Designing a minibinder against Vps25

The target is vacuolar protein-sorting-associated protein 25 (Vps25) from Anaeramoeba flamelloides.

Target sequence: MSFIWPRYYNLPPFFTLQPVLQTQKKQLQLWCDLILAYTRSKNIHMIDLTEAEDSELFNNKKIERKLTRQSITVVLGYLIDRGNAKWVDKTKEKIQIVWRKPLEWANLIYNWATDNGFINQICTVYELREGDMTQNEEFFGLDIQVFMQALSKLEQKGKAKVFQSESTNESGVKFFA

Starting binder: QSKADLEKARKQFNKALLKVLEAEDEDDDDDDDDDEENRLWAEVIKAWIRYWWFLRDDDKKKR

Structure prediction before any mutation:
């Protein structure tokens, strides 16, 4: 399914970080919005910068414009400040993308449990994140730390109980009506 | 002088660009005035071309 690019994706100066700070702030906000919309559309939870810098996300071949690696890093810094991204490790070669807040993920997970008959049933965290039953769900492959934050939101609302295990993937979850 | 023309072009470009970016950022479902949106885009394209001309000259002088 084809992603629909916003009009500003085809504006050549959009690919050069603007020097006036008020303009750059808006530019960076729009880049962040574009990254989140694109990764959500493709269900991409992690970006490898080496692959991405030449990908269609950061390299518009139609107008022959691309963000430099340095500019990409600035944009991703703003995405991190917004709480929508986190570097995988200190090498800063891979970045996790999270296009929803934990409560939003919580609602998606709970609605799945309700719709699929898992109220009063126990699932493992592994089954919910990586199992066969959830392969088409938006939260499939979601970062485990973010996933657990979402379950914590459900516990706070009395909609779930988490049964901790030494391995987080082996933890149990029971959903309540 | 050339510096004054460059700075004027930069200010005009920044003003036009900011208007387009603000319109794109603040109202995602407000496309109700296509004539106004197209006017803003025409202005930013023209301002960018003028500014790019002066930047290209500066690059050739290796500033």
């Amino acid at each position: 399914m084809s992603f629909i690019w916003p009009r500003y994706y085809n504006l050549p100066p959009f690919f050069t970080l603007q020097p006036v700070l008020q303009t750059q702030k808006k530019q960076l906000q729009l880049w962040c919005d574009l990254i989140l919309a694109y990764t959500r559309s493709k269900n991409i939870h992690m970006i490898d910068l080496t692959e991405a810098e030449d990908s269609e996300l950061f390299n518009n071949k139609k107008i022959e414009r691309k963000l430099t690696r340095q500019s990409i890093t600035v944009v991703l810094g703003y995405l991190i400040d917004r709480g929508n991204a986190k570097w995988v490790d200190k090498t800063k070669e891979k970045i996790q993308i999270v296009w929803r807040k934990p409560l939003e993920w919580a609602n998606l997970i709970y609605n799945w449990a309700t719709d699929n008959g898992f109220i009063n049933q126990i699932c493992t965290v592994y089954e919910l994140r990586e199992g066969d039953m959830t392969q088409n769900e938006e939260f499939f492959g979601l970062d485990i730390q973010v996933f657990m934050q979402a379950l914590s939101k459900l516990e706070q609302k009395g909609k779930a109980k988490v049964f901790q295990s030494e391995s987080t993937n082996e933890s149990g979850v029971k959903f309540f009506a | 002088q050339s510096k004054a023309d460059l700075e004027k072009a930069r200010k005009q470009f920044n003003k036009a660009l900011l208007k387009v970016l603000e319109a794109e950022d603040e109202d995602d479902d407000d496309d109700d005035d296509d004539d106004e949106e197209n006017r803003l885009w025409a202005e930013v394209i023209k301002a960018w071309i003028r500014y790019w001309w002066f930047l290209r000259d500066d690059d050739k002088k290796k500033r």

All structures and binding changes described here are computed predictions, and none has been checked by measurement.

Trial 1. What does W48Y, in the binder's second helix, do to the starting design? Result: It is predicted to improve binding. Tyrosine keeps the tryptophan's packing against target P12 and P13 and adds a hydrogen bond to target R65. An aromatic ring suits the flat proline surfaces, and the added polar contact probably explains the gain. This variant becomes the parent, the design on which further changes are made.

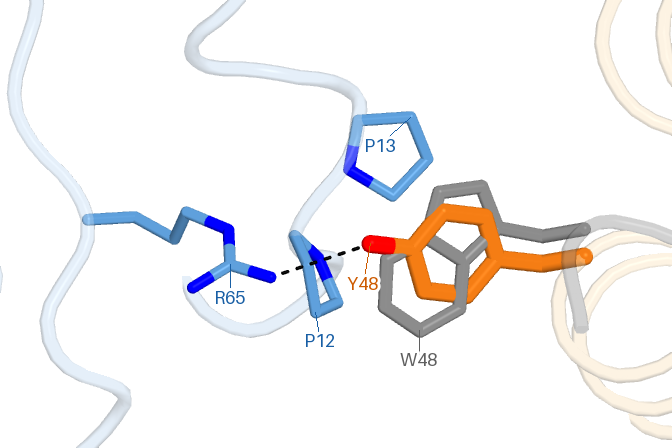
W48Y beside target P12, P13 and R65, with the old side chain gray, the new one orange and target residues blue. Throughout, dashed lines are the polar contacts of just the one model drawn; only those that persist from model to model count as bonds in the text.

Trial 2. How does the parent respond to E22P+E24D in its first helix? Result: The variant is expected to be a much weaker binder and is dropped. The glutamates lay against target K26 (position 22) and Y8 and L30 (position 24), but now no reliable binding arrangement emerges. Helix-breaking proline is the likelier culprit, though the shorter aspartate may contribute.

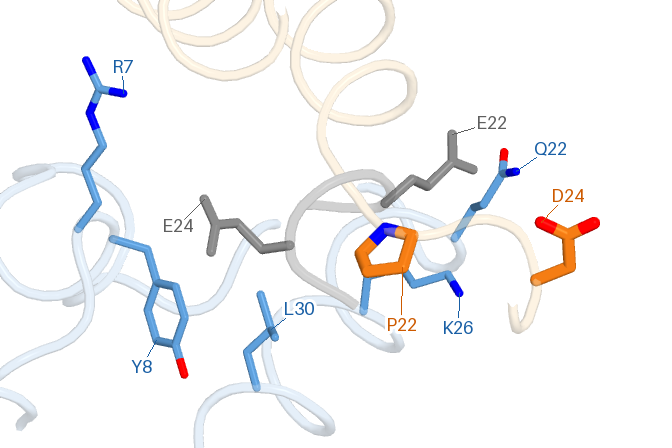
E22P+E24D overlaid on the parent's pose, near target Y8, K26 and L30.

Trial 3. What follows from N14D+W52R, one change in each helix? Result: The pair is predicted to improve binding, and both join the parent. D14 still touches target V20 but loses the asparagine's hydrogen bond to T23. R52 replaces a tryptophan that had no lasting target contact and brings a positive charge near target R65. These contacts do not explain the gain, and neither change can be credited alone.

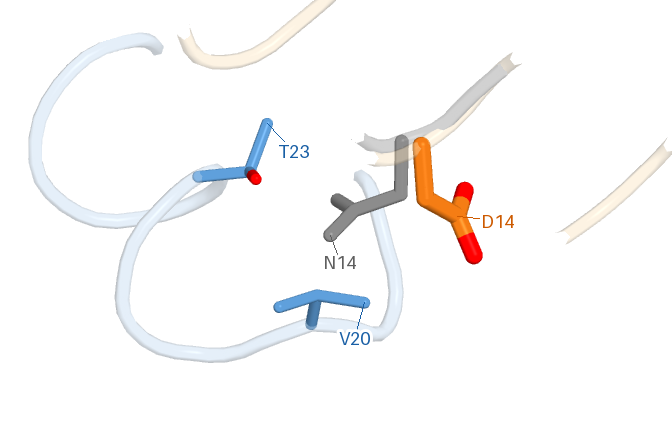
N14D with target V20 and T23.

Trial 4. What about E24I+N38E, again spanning both helices? Result: Predicted binding is about the same, so the parent stays. Isoleucine covers target Y8 and L30 as glutamate did, while position 38 trades a hydrogen bond to target R7 for a salt bridge. An exposed charge pair may gain little because water competes for both partners.

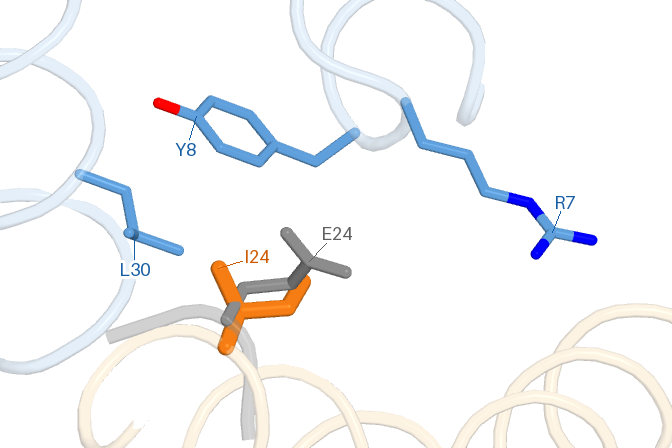
E24I with target R7, Y8 and L30.

Trial 5. How does L21I fare in the first helix? Result: It is predicted to impair binding severely and is discarded. Leucine rests against target Q27 and L30, whereas the isoleucine variant cannot be placed with confidence. The two are equally large and greasy, so shape probably matters: isoleucine branches next to the backbone and fits helices less comfortably.

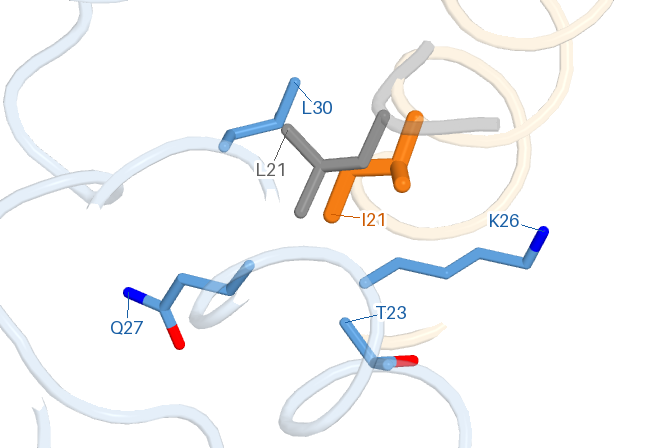
L21I with target T23, K26, Q27 and L30.

Trial 6. Does E37D, in the second helix, make a difference? Result: Little change in binding is predicted, and E37 is retained. The glutamate only grazes target R7, and the shorter aspartate makes no lasting contact, so there seems to be little to lose.

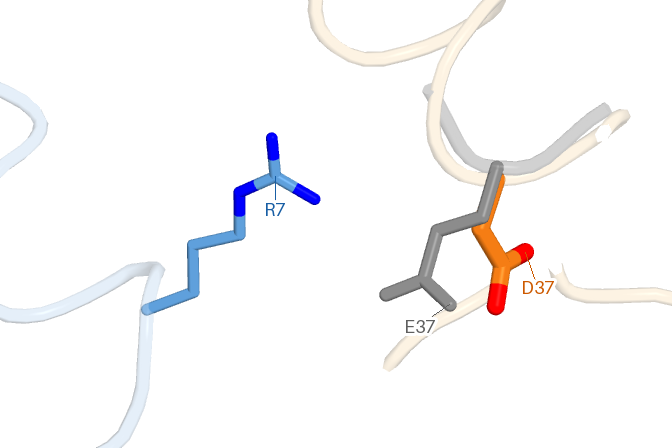
E37D near target R7.

Trial 7. What happens with R10M+R52K, in the first and second helices? Result: The variant is expected to bind about as well as the parent and is not adopted. Methionine gives up the arginine's contact with target P19, and lysine leaves a positive charge near target R65. Binder D14 gains a hydrogen bond to target T23, so small gains and losses may cancel.

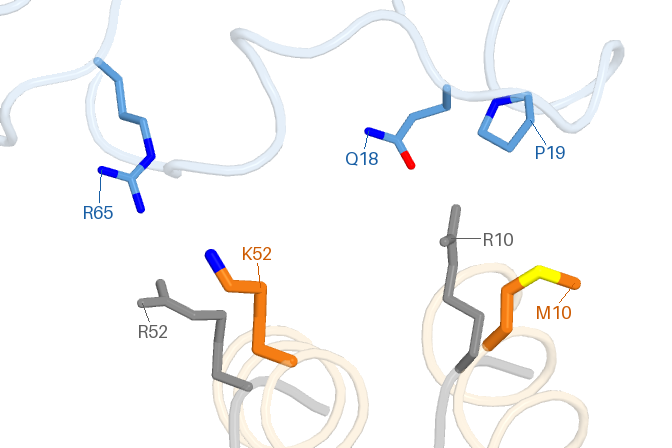
R10M+R52K with target Q18, P19 and R65.

Trial 8. What is the effect of D14S+D25K in the first helix? Result: A much weaker binder is expected, and neither change is kept. In the parent, D14 touches target V20, while D25 forms a salt bridge with target K26, contacts L30 and sits near the like-charged D33. The variant has no dependable bound structure. Turning the K26 attraction into repulsion is a plausible cause, but the serine could share responsibility.

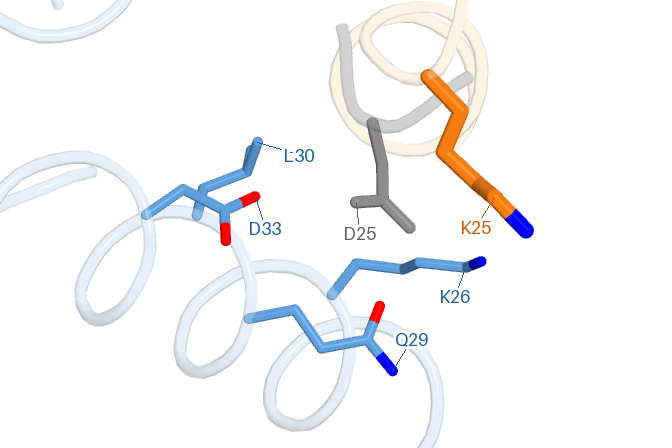
D25K overlaid on the parent's pose, near target K26, Q29, L30 and D33.

Trial 9. How does the first helix take L17Y? Result: The change is predicted to impair binding greatly, so leucine stays. Tyrosine keeps the leucine's contacts with target Q18 and T23, reaches L11 and P13, and hydrogen-bonds to the backbone of F14. The extra contacts do not explain the loss. The larger, more polar side chain may simply fit this spot poorly.

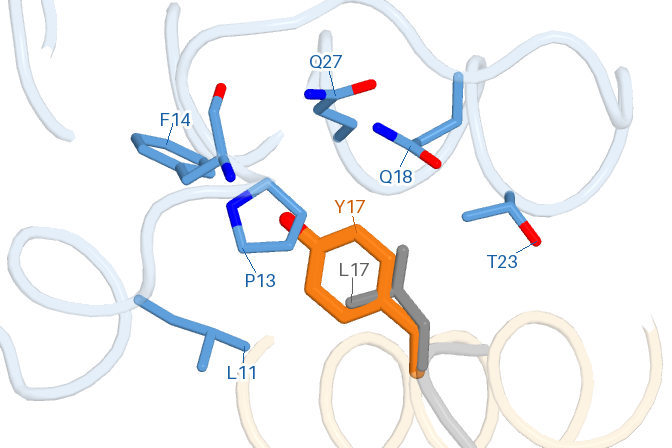
L17Y with target L11, P13, F14, Q18 and T23.

Trial 10. And L17I, at the same position? Result: This too is expected to be a far weaker binder and is set aside. Where leucine sat against target Q18 and T23, isoleucine yields no trustworthy placement of the binder. Together with the tyrosine, this suggests a site that needs leucine's particular shape.

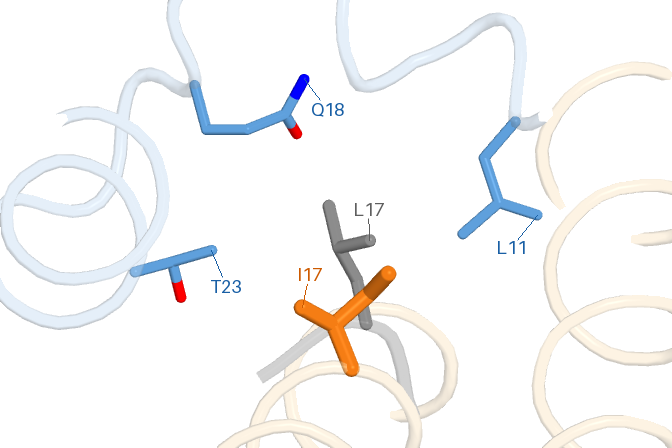
L17I with target L11, Q18 and T23.

Trial 11. What does D31E do in the loop between the binder's helices? Result: Predicted binding is essentially unchanged, as is the parent. Neither side chain holds a contact with the target, and the charge is the same.

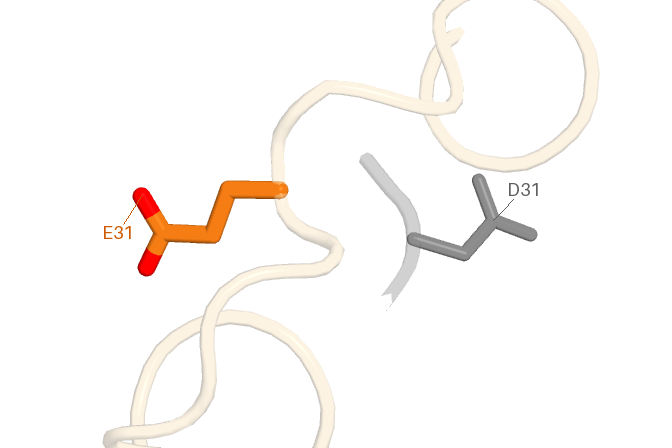
D31E, with the old binder overlaid on the new pose and no target residue close enough to draw.

Trial 12. What comes of E22I in the first helix with W41R in the second? Result: Binding is predicted to stay roughly level, and the pair is not kept. Isoleucine only brushes target K26, which the glutamate lay against. Arginine retains the tryptophan's contacts with target R7 and L11 but loses Y8. Its new hydrogen bond to the R7 backbone may offset that loss and the repulsion between the two arginines.

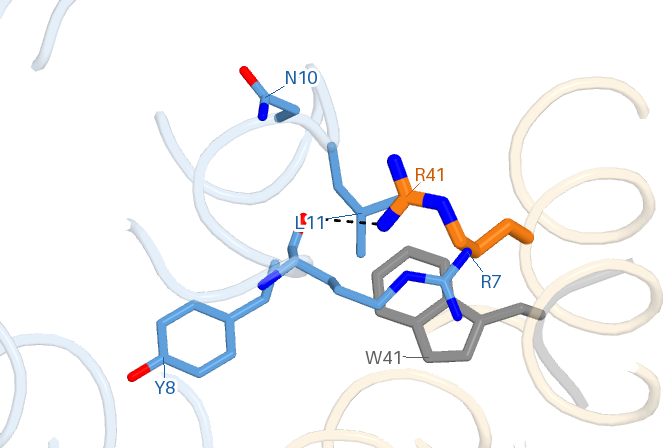
W41R with target R7, Y8, N10 and L11.

Trial 13. How about L18S in the first helix with E37W in the second? Result: The variant is expected to be a weaker binder, so the parent stands. Leucine covered target Q22 and T23, while the small serine scarcely reaches T23. W37 settles against target R7, which gains a salt bridge to binder D34 but loses its contacts with binder N38 and W41. Either the lost leucine packing or this rearrangement could be responsible.

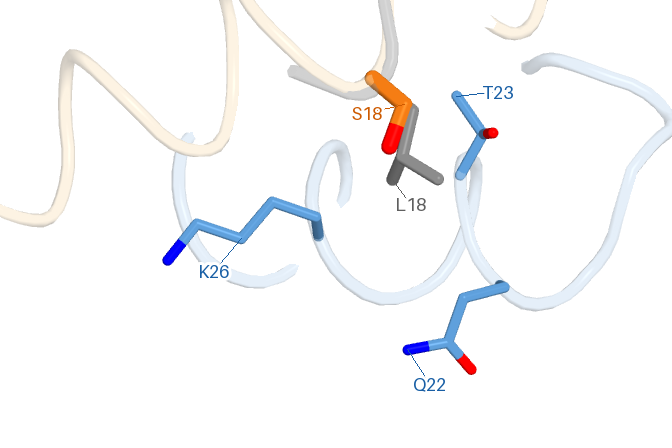
L18S with target Q22, T23 and K26.

Trial 14. What does E24M do in the first helix? Result: It is predicted to improve binding and enters the parent. Glutamate touched target Y8 and L30, whereas methionine lies against R7 and Y8. Binder F13 also gains contact with target Q18, and D14 hydrogen-bonds to T23. Since isoleucine here, paired with N38E, brought no gain, methionine's flexible reach may matter as well as its nonpolar character.

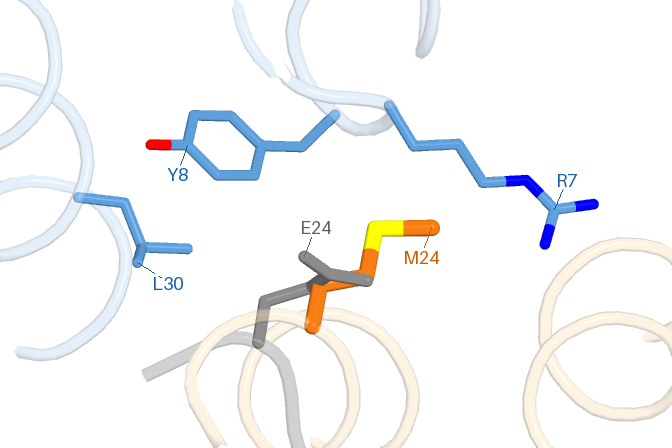
E24M with target R7, Y8 and L30.

Trial 15. What happens when the first helix carries D14N+L21Q? Result: The pair is predicted to impair binding sharply and is dropped. D14 engaged target V20 and T23, and L21 lay across K26, Q27 and L30, but the variant finds no convincing position on the target. The starting design accommodated N14, so suspicion falls on polar glutamine replacing a well-packed leucine.

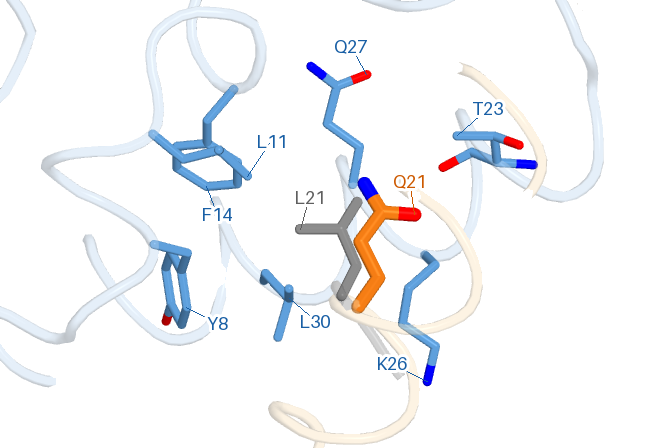
L21Q overlaid on the parent's pose, near target K26, Q27 and L30.

Trial 16. Does W53Y, in the second helix, matter? Result: A binder of similar strength is expected, and W53 remains. Neither aromatic ring makes lasting contact with the target, and elsewhere only the contacts around target K26 shuffle.

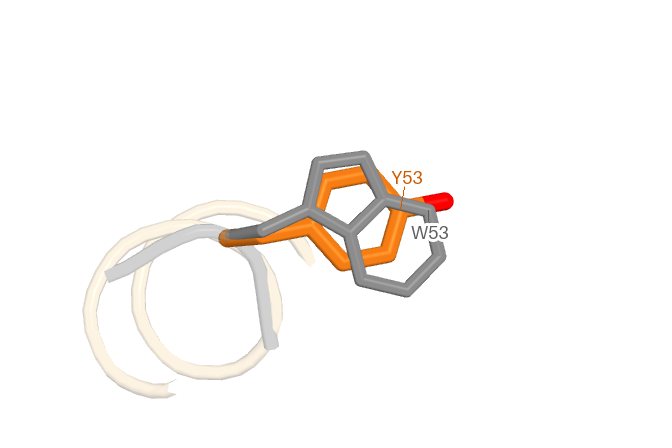
W53Y, with no target residue close enough to draw.

Trial 17. How does L18K, in the first helix, compare with the parent? Result: It is expected to be a far weaker binder and is not retained. Leucine leaned on target Q22 and K26, and with lysine the bound arrangement becomes uncertain. A positive charge beside K26 may be repelled, and, as with serine, a useful nonpolar surface is lost.

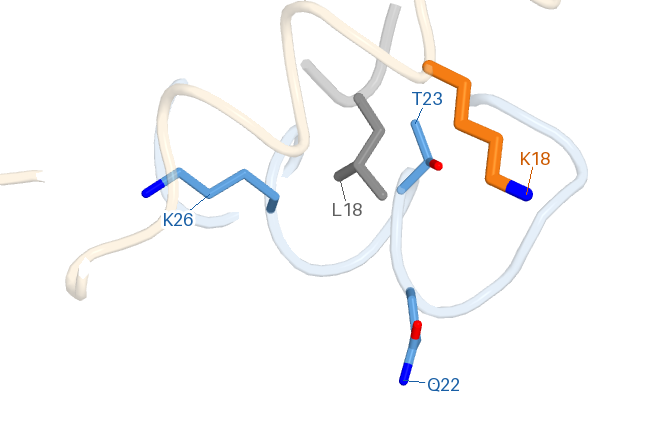
L18K with target Q22, T23 and K26.

Trial 18. What results from R10F in the first helix with D57E in the second? Result: Together they are predicted to improve binding, and both are carried forward. Arginine barely reached target V20, while phenylalanine covers P19 and V20, a nonpolar loop patch suited to a broad ring. Position 57 stays out of contact, so F10 is the likelier source of the gain, although it is not tested alone.

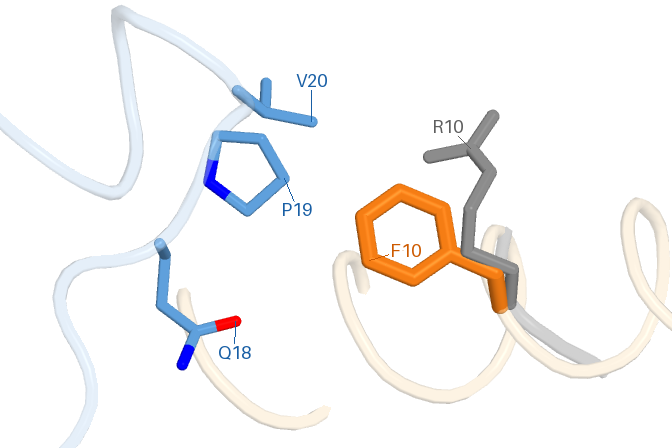
R10F with target Q18, P19 and V20.

Trial 19. What about D33A+D34E, where the binder's loop meets its second helix? Result: No appreciable change in binding is predicted, and the parent is kept. Neither position holds a target contact before or after, which probably explains the indifference.

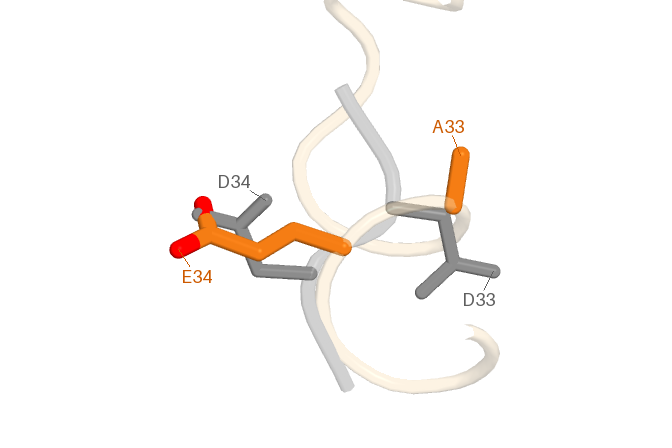
D33A+D34E, with no target residue close enough to draw.

The best design comes from trial 18 and carries R10F+N14D+E24M+W48Y+W52R+D57E. It has a confidently modelled interface and is expected to be a much stronger binder than the starting design.

Final binder: QSKADLEKAFKQFDKALLKVLEAMDEDDDDDDDDDEENRLWAEVIKAYIRYRWFLREDDKKKR

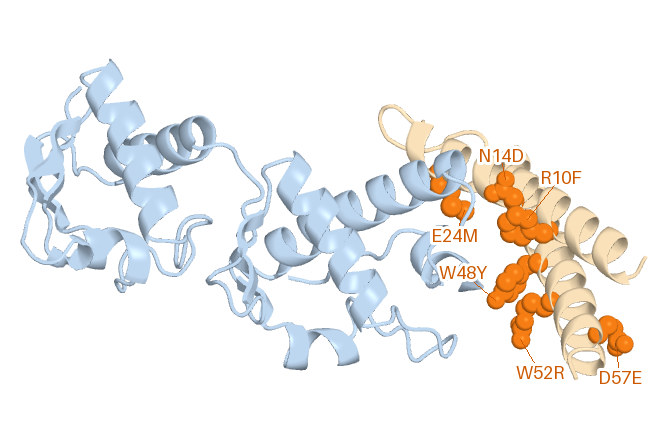
The final complex, with the target pale blue, the binder pale orange and side chains that differ from the start as orange spheres.

What does this target want from a binder? The predictions favor a mostly nonpolar first-helix face, with leucine at 17 against target Q18 and T23, at 18 against Q22, and at 21 against K26, Q27 and L30. Around these, they favor phenylalanine at 10 over target P19 and V20, and methionine at 24 against R7 and Y8. Binder F13, never varied, lies against target P13 and Q18. Aspartate fits at 14, hydrogen-bonding to target T23, and at 25, pairing with K26.

On the second helix, tyrosine is favored at 48 over target P12 and P13, although its hydrogen bond to R65 is absent from the final model. Binder E37, N38 and W41 surround target R7 but appear more tolerant of substitution, and the changes tried at binder positions 31, 33, 34 and 53 make little predicted difference.

The predictions argue against replacing the three leucines, even with isoleucine at 17 or 21, and, less certainly, against proline within the first helix or positive charge facing target K26. At these closely packed positions, fit appears to matter more than the number of contacts.